# Shaping a helical minibinder against a Pseudomonas glutathione S-transferase

The site on this Pseudomonas glutathione S-transferase poses a problem of mixed chemistry. Its largely helical surface interleaves aliphatic and aromatic side chains with charged ones. A binder must cover the nonpolar patches closely while leaving the neighboring polar groups a partner or access to water.

Target sequence: MPGGLDQRLRALRLIGLGLVACEKSVQIYYERTLRPAHVQFEPWVERVEEQLAAAYSALERELEMQPLKTDGSIAQDGITLAVAWSFTNLVVPEQVEAGRFPRISEFTEYAEGLGVFVDTPIE

The starting binder has 93 residues and three helices: SEEEREIVKRFKEIIKKVAERLKENAKKFARIIRRKGFDDEELLEEYYEEEKKVLNELLNFFLRYIYLPKGYGGLSEEDVEKIEKIIEEFEED

Predicted structure:
């Protein structure tokens, strides 16, 4: 099996997991932040919180096995990961507190320092 | 590069649109909850369906309009199908 195919499949996996993280962050944000506290449904939110943690745990393991480059470049998988992480931290930061995912955090700091990210702030 | 800047810009704009849609959906759900009282199962189904619509919009925009440009490491139709399967498998319990 060619190494190029394995790297492409890995990139697609990172993109997919990043999109899952966005989905779960949206679900938690809506329930916890936008819905009145007395009508929140805790068992469902707890399930979604577990899914978000599982998505980021899978992403953290992928980076542990093979780090993304931090040589001034960034590709679609890194962009997806960094934007998803930044979104989670923007809307539901408590879900990722206390350095639970240090490799993702470090990569996102690298990405947010790139010109392409600095020039495109969240407004 | 300029292409990278455009991709990052478009993705951040999608995230902003998602946040705005969520605010509108929250207002809608607040009105529904007041009318129907505390009916968790029916409200959760409506909430889940509305949220899936917003997330499908995000997925479609991300997969079809930002990541398919040829020459930037864009995704083929086959790649999109693989990503969708990855998402489906992750969400199965």
């Amino acid at each position: 099996m060619p190494g190029g195919l394995d790297q492409r499949l890995r990139a697609l996996r990172l993109i997919g997991l990043g999109l899952v993280a966005c989905e779960k962050s949206v679900q938690i944000y809506y329930e916890r932040t936008l819905r009145p506290a007395h009508v929140q449904f805790e068992p469902w939110v707890e399930r979604v919180e577990e899914q978000l943690a599982a998505a980021y745990s899978a992403l953290e393991r992928e980076l542990e096995m093979q780090p993304l480059k931090t040589d001034g470049s960034i590709a679609q998988d890194g962009i997806t990961l960094a934007v998803a992480w930044s979104f989670t931290n923007l809307v539901v930061p408590e879900q990722v507190e206390a350095g639970r995912f240090p490799r993702i955090s470090e990569f996102t700091e690298y990405a947010e320092g790139l010109g392409v990210f600095v020039d495109t702030p969240i407004e | 590069s300029e292409e990278e800047r455009e991709i990052v810009k478009r993705f951040k704009e999608i995230i902003k649109k998602v946040a705005e849609r969520l605010k509108e959906n929250a207002k809608k759900f607040a009105r529904i909850i007041r009318r129907k009282g505390f009916d968790d199962e029916e409200l959760l189904e409506e909430y889940y369906e509305e949220e899936k619509k917003v997330l499908n919009e995000l997925l479609n925009f991300f997969l079809r309009y930002i990541y398919l440009p040829k020459g930037y490491g864009g995704l083929s139709e086959e790649d999109v199908e693989k990503i969708e399967k990855i998402i489906e498998e992750f969400e199965e319990d």

All structures and effects described here come from computation, and none has been tested at the bench. Each design is compared with the baseline, meaning the best design so far, and every replacement is in the binder.

## Helix 1 and the patch around target Ile79

Ile7Met leaves predicted binding essentially unchanged. Isoleucine packs against target Ile79, and the longer, more flexible methionine keeps that contact while reaching target Gln76. The extra reach brings no evident benefit, so the starting design remains the baseline.

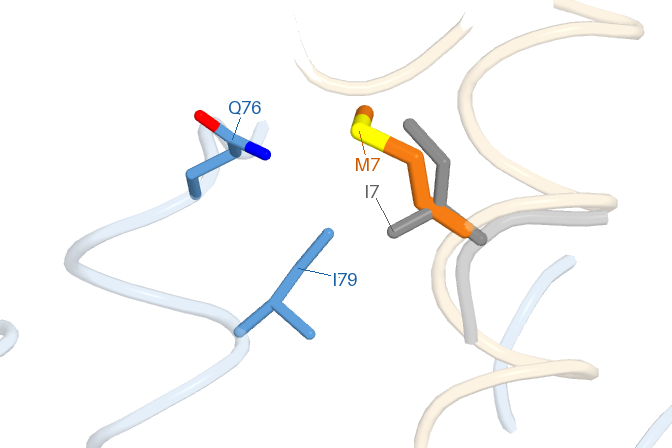
Ile7Met beside target Gln76 and Ile79, with the old side chain in gray, the new one in orange and target residues in blue. Here and below, any dashes link polar atoms that lie close in one sampled model; the text follows the consensus of the predictions, so the two can differ.

The pair Glu24Asp and Arg35Lys is also level with the baseline by the score. Both replacements preserve charge, and neither helix 1 position touches the target steadily before or after. Contacts elsewhere shift in both directions, and the pair is not retained.

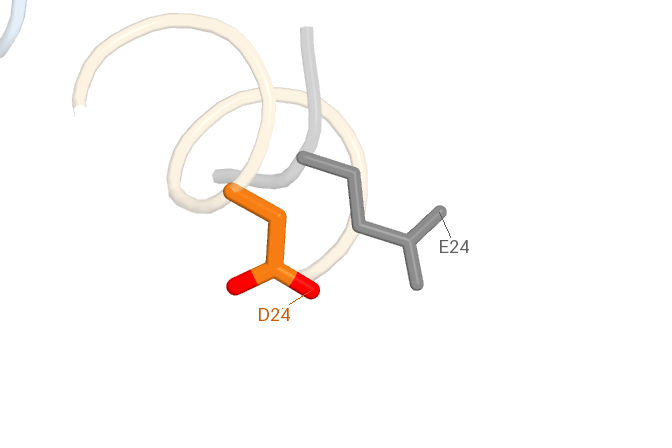
Glu24Asp, with no target residue near enough to draw.

With Ile15Val and Val80Ile, predicted binding again stays about the same. Binder Ile15 lies against target Val83 and Phe87, whereas the shorter valine keeps only Phe87. Position 80, in helix 3, has no steady contact in either form. The baseline is unchanged.

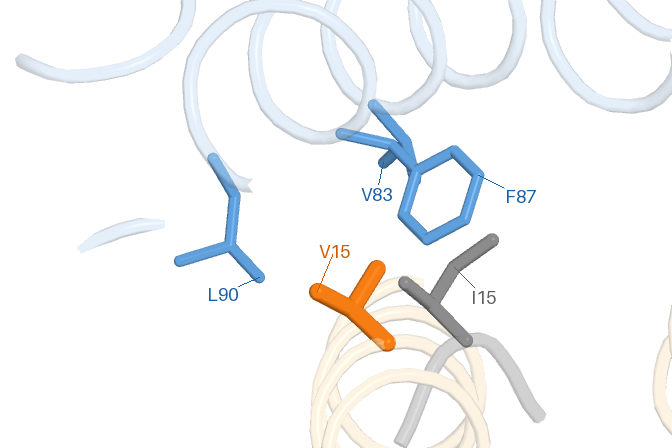
Ile15Val with target Val83, Phe87 and Leu90.

## Helices 2 and 3 along the target surface

Leu55Ile is predicted to stabilize the complex greatly. In helix 2, leucine packs against target Glu23 and Val26, and isoleucine extends this packing to Gln27. The two side chains are isomers, so the likely explanation is shape: branching nearer the backbone seems to suit this stretch of target helix. The gain comes despite the loss of a salt bridge between binder Asp93 and target Arg47. This design becomes the baseline.

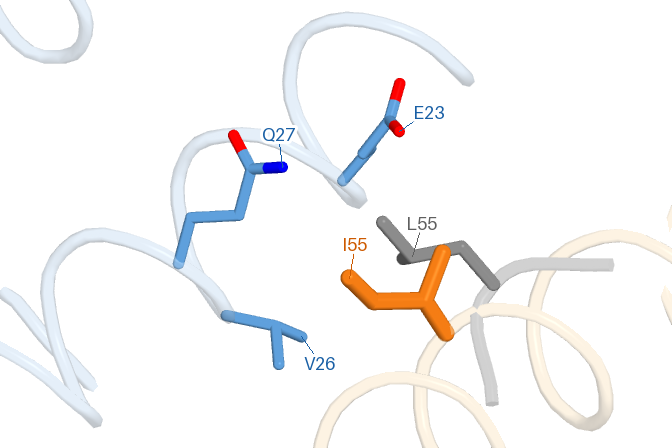
Leu55Ile with target Glu23, Val26 and Gln27.

The design with Glu92Asn is expected to be a much weaker binder. The glutamate, at the end of helix 3, only grazes target Arg47, and asparagine makes no steady contact. Removing a negative charge near an arginine could cost some attraction, but so marginal a contact hardly explains so large an effect. Glu92 stays.

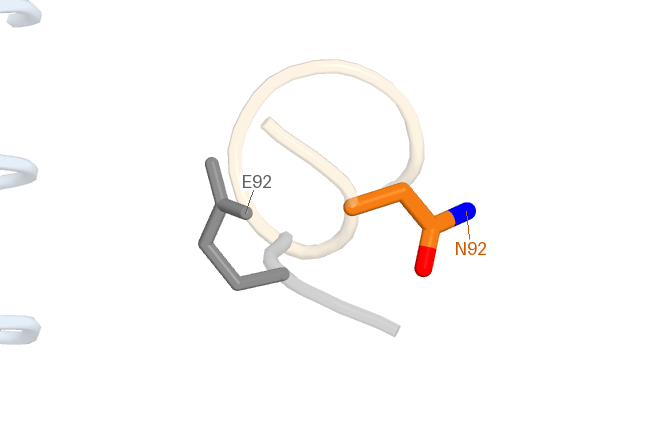
Glu92Asn, with the old binder laid onto the new pose and no target residue close enough to show.

## Around target Tyr29 and Tyr30

Predicted binding is stronger with Leu22Ile and Pro69Tyr. At position 22, in helix 1, both isomers pack against target Tyr29, Tyr30 and Val91, a natural setting for an aliphatic side chain. Neither proline nor tyrosine at 69 touches the target steadily. This comparison cannot separate a better fit at 22 from an effect of removing proline from helix 2. Both replacements enter the baseline.

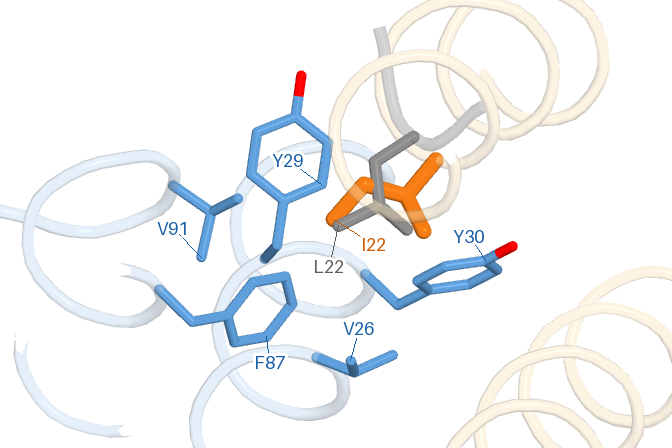
Leu22Ile among target Val26, Tyr29, Tyr30, Phe87 and Val91.

Combining Ile7Phe with Leu44Asp gives a design that is far inferior by the score. Phenylalanine packs on target Ile79 as isoleucine does. In helix 2, aspartate trades leucine's glancing contact with target Leu34 for a salt bridge to target Arg35. Meanwhile, binder Val18 and Ala19 lose their packing on target Phe87 and Leu90. Either replacement could be responsible, and both are dropped. A new salt bridge does not guarantee a better interface.

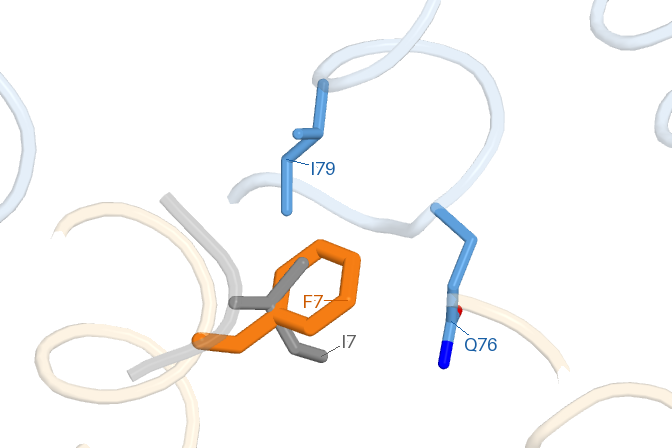
Ile7Phe beside target Gln76 and Ile79.

Phe38Met and Glu51Arg together make no appreciable difference to predicted binding. The loop phenylalanine rests on target Leu34 and Val39, while methionine merely brushes Leu34. Glu51, in helix 2, packs on target Gln27 and Tyr30; arginine keeps Tyr30 and forms a salt bridge with target Glu31. Lost packing and improved charge pairing may cancel, or both may matter little. Neither is kept.

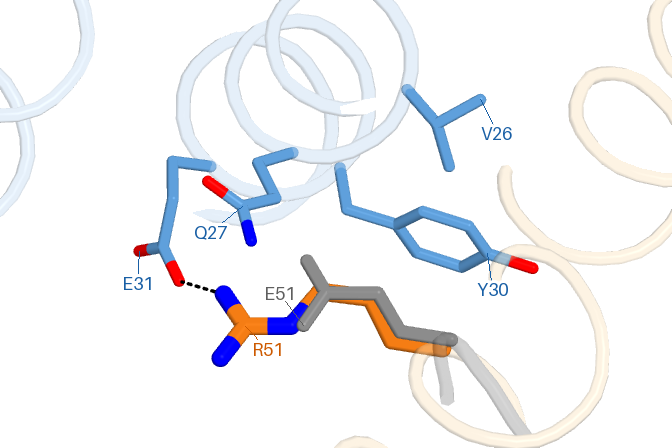
Glu51Arg with target Val26, Gln27, Tyr30 and Glu31.

The reversal Ile22Leu is predicted to destabilize the complex severely. Isoleucine contacts target Tyr29, Tyr30 and Val91, but leucine now lies against Val26 and Tyr30. Farther along helix 1, binder Lys12 loses its salt bridge to target Glu112 and its hydrogen bond to the backbone of target Phe117, suggesting that the fit at 22 helps seat the whole helix. Because Tyr69 is present in both designs, this comparison isolates the value of Ile22, which remains in the baseline.

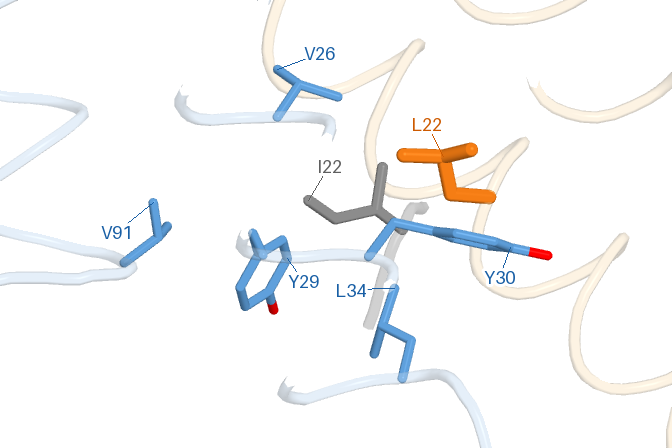
Ile22Leu among target Val26, Tyr29, Tyr30, Leu34 and Val91.

## Polar contacts of helices 1 and 2

Lys12Arg with Glu51Arg yields what is expected to be a stronger binder. Lys12 pairs with target Glu112, packs on target Phe117, Thr120 and Ile122, and hydrogen bonds to the backbones of Phe117 and Thr120. Arginine gives up the Phe117 hydrogen bond but keeps the rest, adding packing on target Pro121 and a further hydrogen bond to Thr120. Its broad guanidinium group is well suited to serving several acceptors.

Arg51 packs on target Gln27 and Tyr30 just as glutamate does, this time without a salt bridge. The contacts point toward position 12, but neither replacement is tested alone, and both join the baseline.

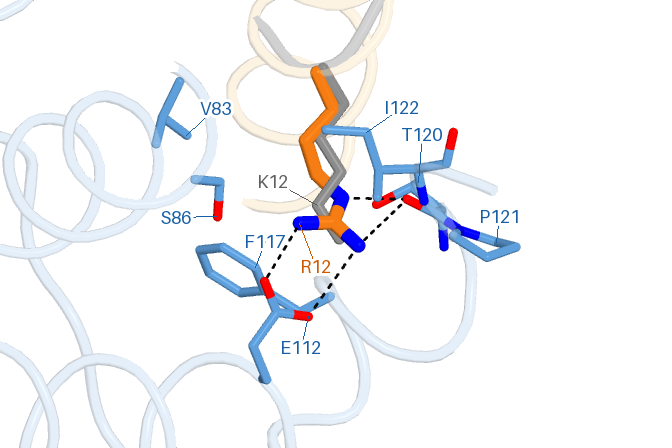
Lys12Arg with target residues including Glu112, Phe117, Thr120, Pro121 and Ile122.

Predicted binding is much weaker with Lys9Arg and Tyr47Leu. Either basic residue at position 9 packs on target Thr120. In helix 2, Tyr47 packs on target Tyr30 and Leu34 and hydrogen bonds to the backbone of Tyr30. Leucine preserves the packing but has no hydroxyl for that bond, and neighboring binder Tyr48 loses its hydrogen bond to target Glu31. These losses are a plausible cause, although Lys9Arg may contribute. The pair is discarded.

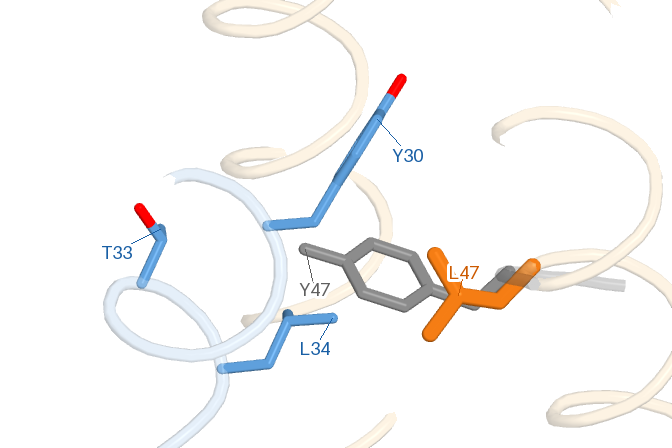
Tyr47Leu with target Tyr30, Thr33 and Leu34.

By the score, the design carrying Glu24Arg and Glu92Asn is indistinguishable from the baseline. Neither position has a steady target contact before or after. The earlier penalty for Asn92 does not appear in this combination, and the contacts do not show why. Both glutamates are kept.

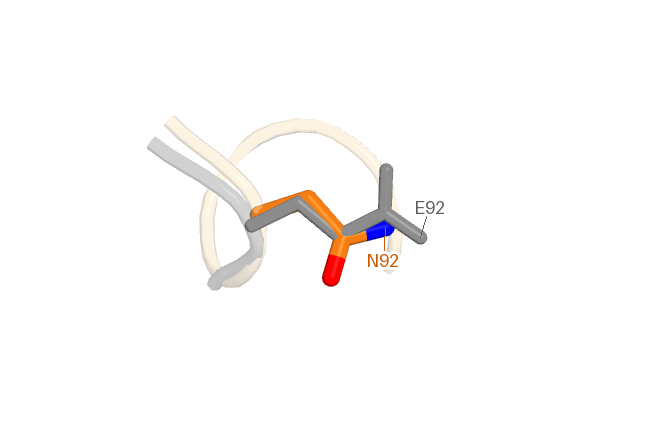
Glu92Asn, with no target residue within drawing range.

## Helix 1 from target Phe87 to Leu34

Ile15Val combined with Lys23Arg is predicted to destabilize the complex. Valine still touches target Val83 and Phe87, though with less hydrocarbon than isoleucine. Lys23 lays its chain on target Tyr29 and hydrogen bonds to the backbone of target Leu90. Arginine keeps the bond but packs on Leu90 in place of Tyr29. Either change could loosen the fit, and neither is adopted.

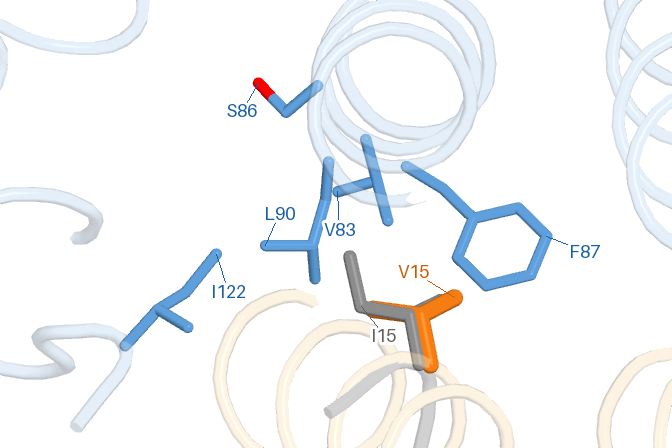
Ile15Val with target Val83, Ser86, Phe87, Leu90 and Ile122.

A design with Glu4Val and Lys23Arg is likewise inferior by the score. Valine turns the glutamate's faint contacts with target Ile74 and Val116 into packing on Val116. Arg23 again holds the backbone of target Leu90 while leaving Tyr29, and binder Tyr48 loses its bond to target Glu31. The recurring loss at Tyr29 casts suspicion on the arginine without proving the case. The baseline stands.

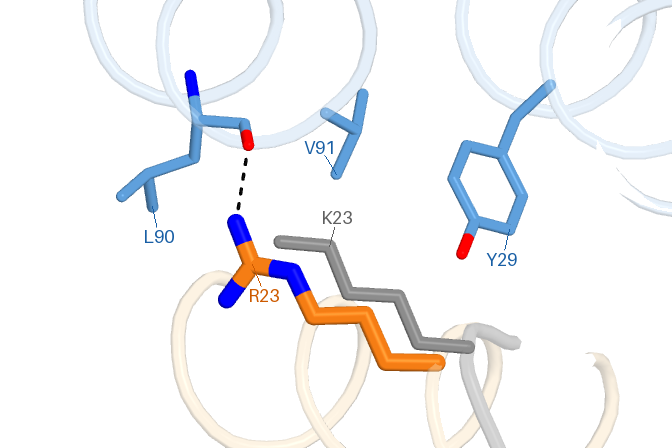
Lys23Arg with target Tyr29, Leu90 and Val91.

With Ala26His and Tyr47Ile, the binder is expected to be far weaker. The small alanine fits against target Tyr29 and Thr33, whereas the bulkier histidine contacts Thr33 and Leu34. Ile47 retains target Leu34 but loses both the packing and the backbone hydrogen bond at target Tyr30. The bond from binder Tyr48 to target Glu31 also disappears. Crowding at 26 and lost anchoring at 47 are both credible causes, and the pair is set aside.

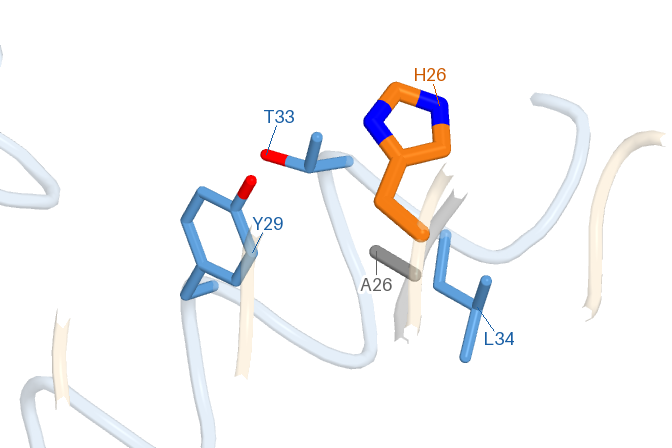
Ala26His with target Tyr29, Thr33 and Leu34.

## The binder's C-terminus and the region around target Val83

Glu92Asn alone, made on the current baseline, gives weaker predicted binding. Neither side chain contacts the target steadily, so direct interactions offer no explanation. The replacement is now unfavorable by itself on two backgrounds but neutral alongside Glu24Arg, which suggests an indirect effect that depends on context. Glu92 is retained.

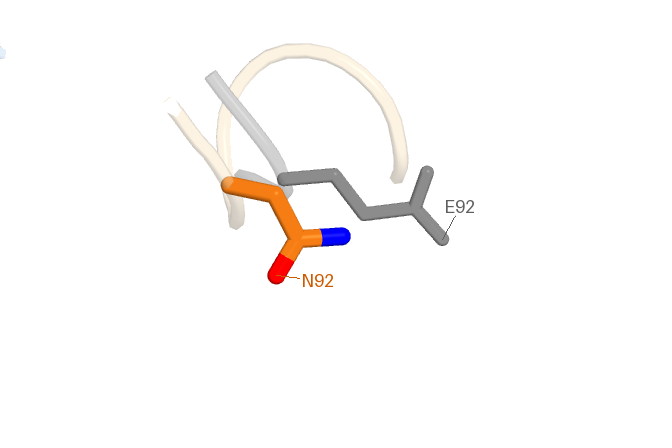
Glu92Asn, with no target residue lying near enough to appear.

Lys23Arg and Asp93Asn are together predicted to destabilize the complex strongly. Arg23 once more keeps the hydrogen bond to target Leu90 and gives up target Tyr29. The terminal aspartate lightly touches target Arg47, and asparagine makes similarly faint contact with target Arg47 and Gln51 without the side-chain charge. Binder Phe38, Tyr48 and Tyr67 also lose contacts. The cost cannot be divided between the replacements, and both are rejected.

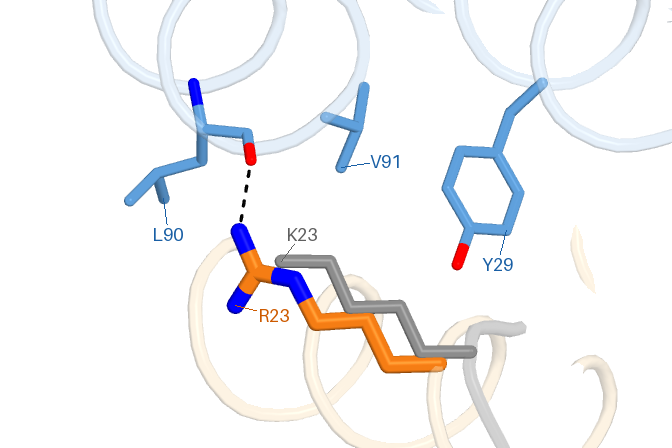
Lys23Arg beside target Tyr29, Leu90 and Val91.

Ile15Val by itself makes predicted binding much weaker. Valine keeps target Val83 and Phe87 and even adds target Ile122, so the contacts reveal no obvious defect. The smaller side chain may fill this hydrophobic patch less well. Any such penalty depends on context, since it is milder with Lys23Arg and not apparent with Val80Ile on the starting design. Ile15 stays.

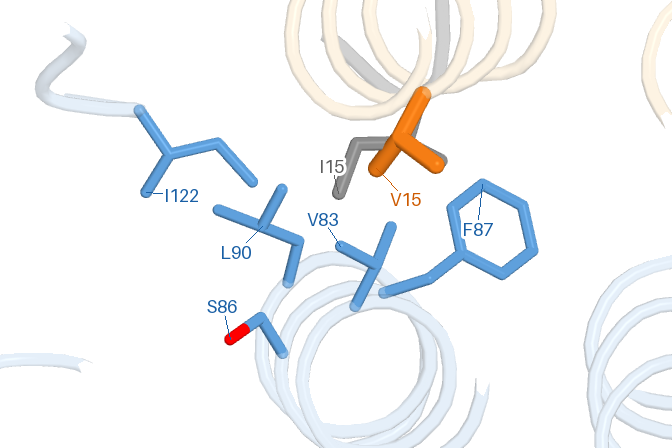
Ile15Val amid target Val83, Ser86, Phe87, Leu90 and Ile122.

Phe62Leu produces a design that is inferior by the score. From helix 2, the phenylalanine ring spans target Leu19 and Val83, while leucine reaches only Leu19. Binder Ile66 gains packing nearby, but binder Tyr67 loses target Gln76. A side chain large enough to bridge the two target helices appears preferable, and Phe62 is kept.

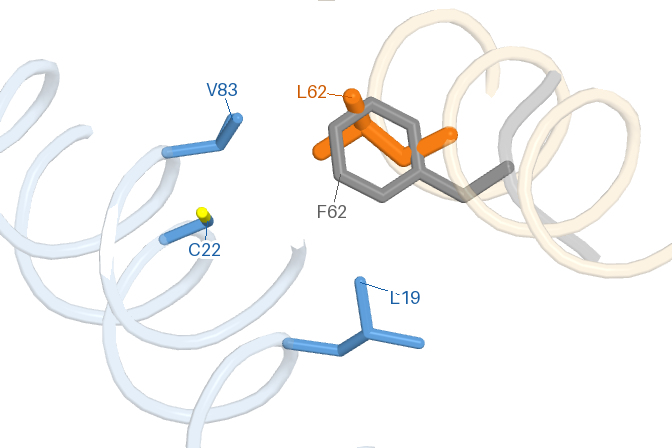
Phe62Leu with target Leu19, Cys22 and Val83.

## The resulting interface

The best design carries Lys12Arg, Leu22Ile, Glu51Arg, Leu55Ile and Pro69Tyr. Its predicted binding is much stronger than that of the starting design, and its interface is modelled with confidence.

Final sequence: SEEEREIVKRFREIIKKVAERIKENAKKFARIIRRKGFDDEELLEEYYEERKKVINELLNFFLRYIYLYKGYGGLSEEDVEKIEKIIEEFEED

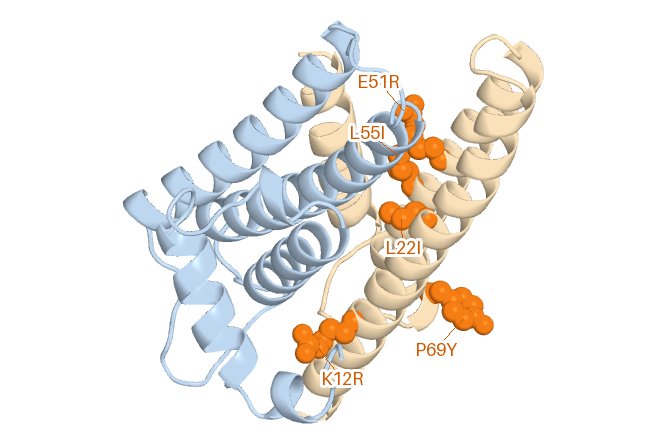
The whole final complex, with the target in pale blue, the binder in pale orange and side chains that differ from the start as orange spheres.

## What this target asks of a binder

The predictions favor closely fitted hydrophobic side chains. The clearest preferences are for isoleucine over leucine at binder position 55, against target Glu23, Val26 and Gln27, and at position 22, against target Tyr29, Tyr30 and Val91. They also favor isoleucine at 15, over target Val83 and Phe87, and phenylalanine at 62, between target Leu19 and Val83. In helix 3, Ile83, Ile86, Ile87 and Phe90 cover the target helix running from Leu12 to Val20, although their importance is untested.

The favored polar positions combine packing with hydrogen bonding: Arg12 at target Glu112 and Thr120, Lys23 between target Tyr29 and the Leu90 backbone, and Tyr47 at target Tyr30. Evidence for these, and for a small residue at 26, comes only from paired replacements.

The predictions argue against shrinking positions 15 or 62 and, more tentatively, against arginine at 23, aliphatic residues at 47 and neutralizing the acidic C-terminus. An added contact or salt bridge is not enough to justify a replacement, and a conservative one cannot be assumed harmless: on this surface, moving a single methyl branch can greatly alter predicted binding.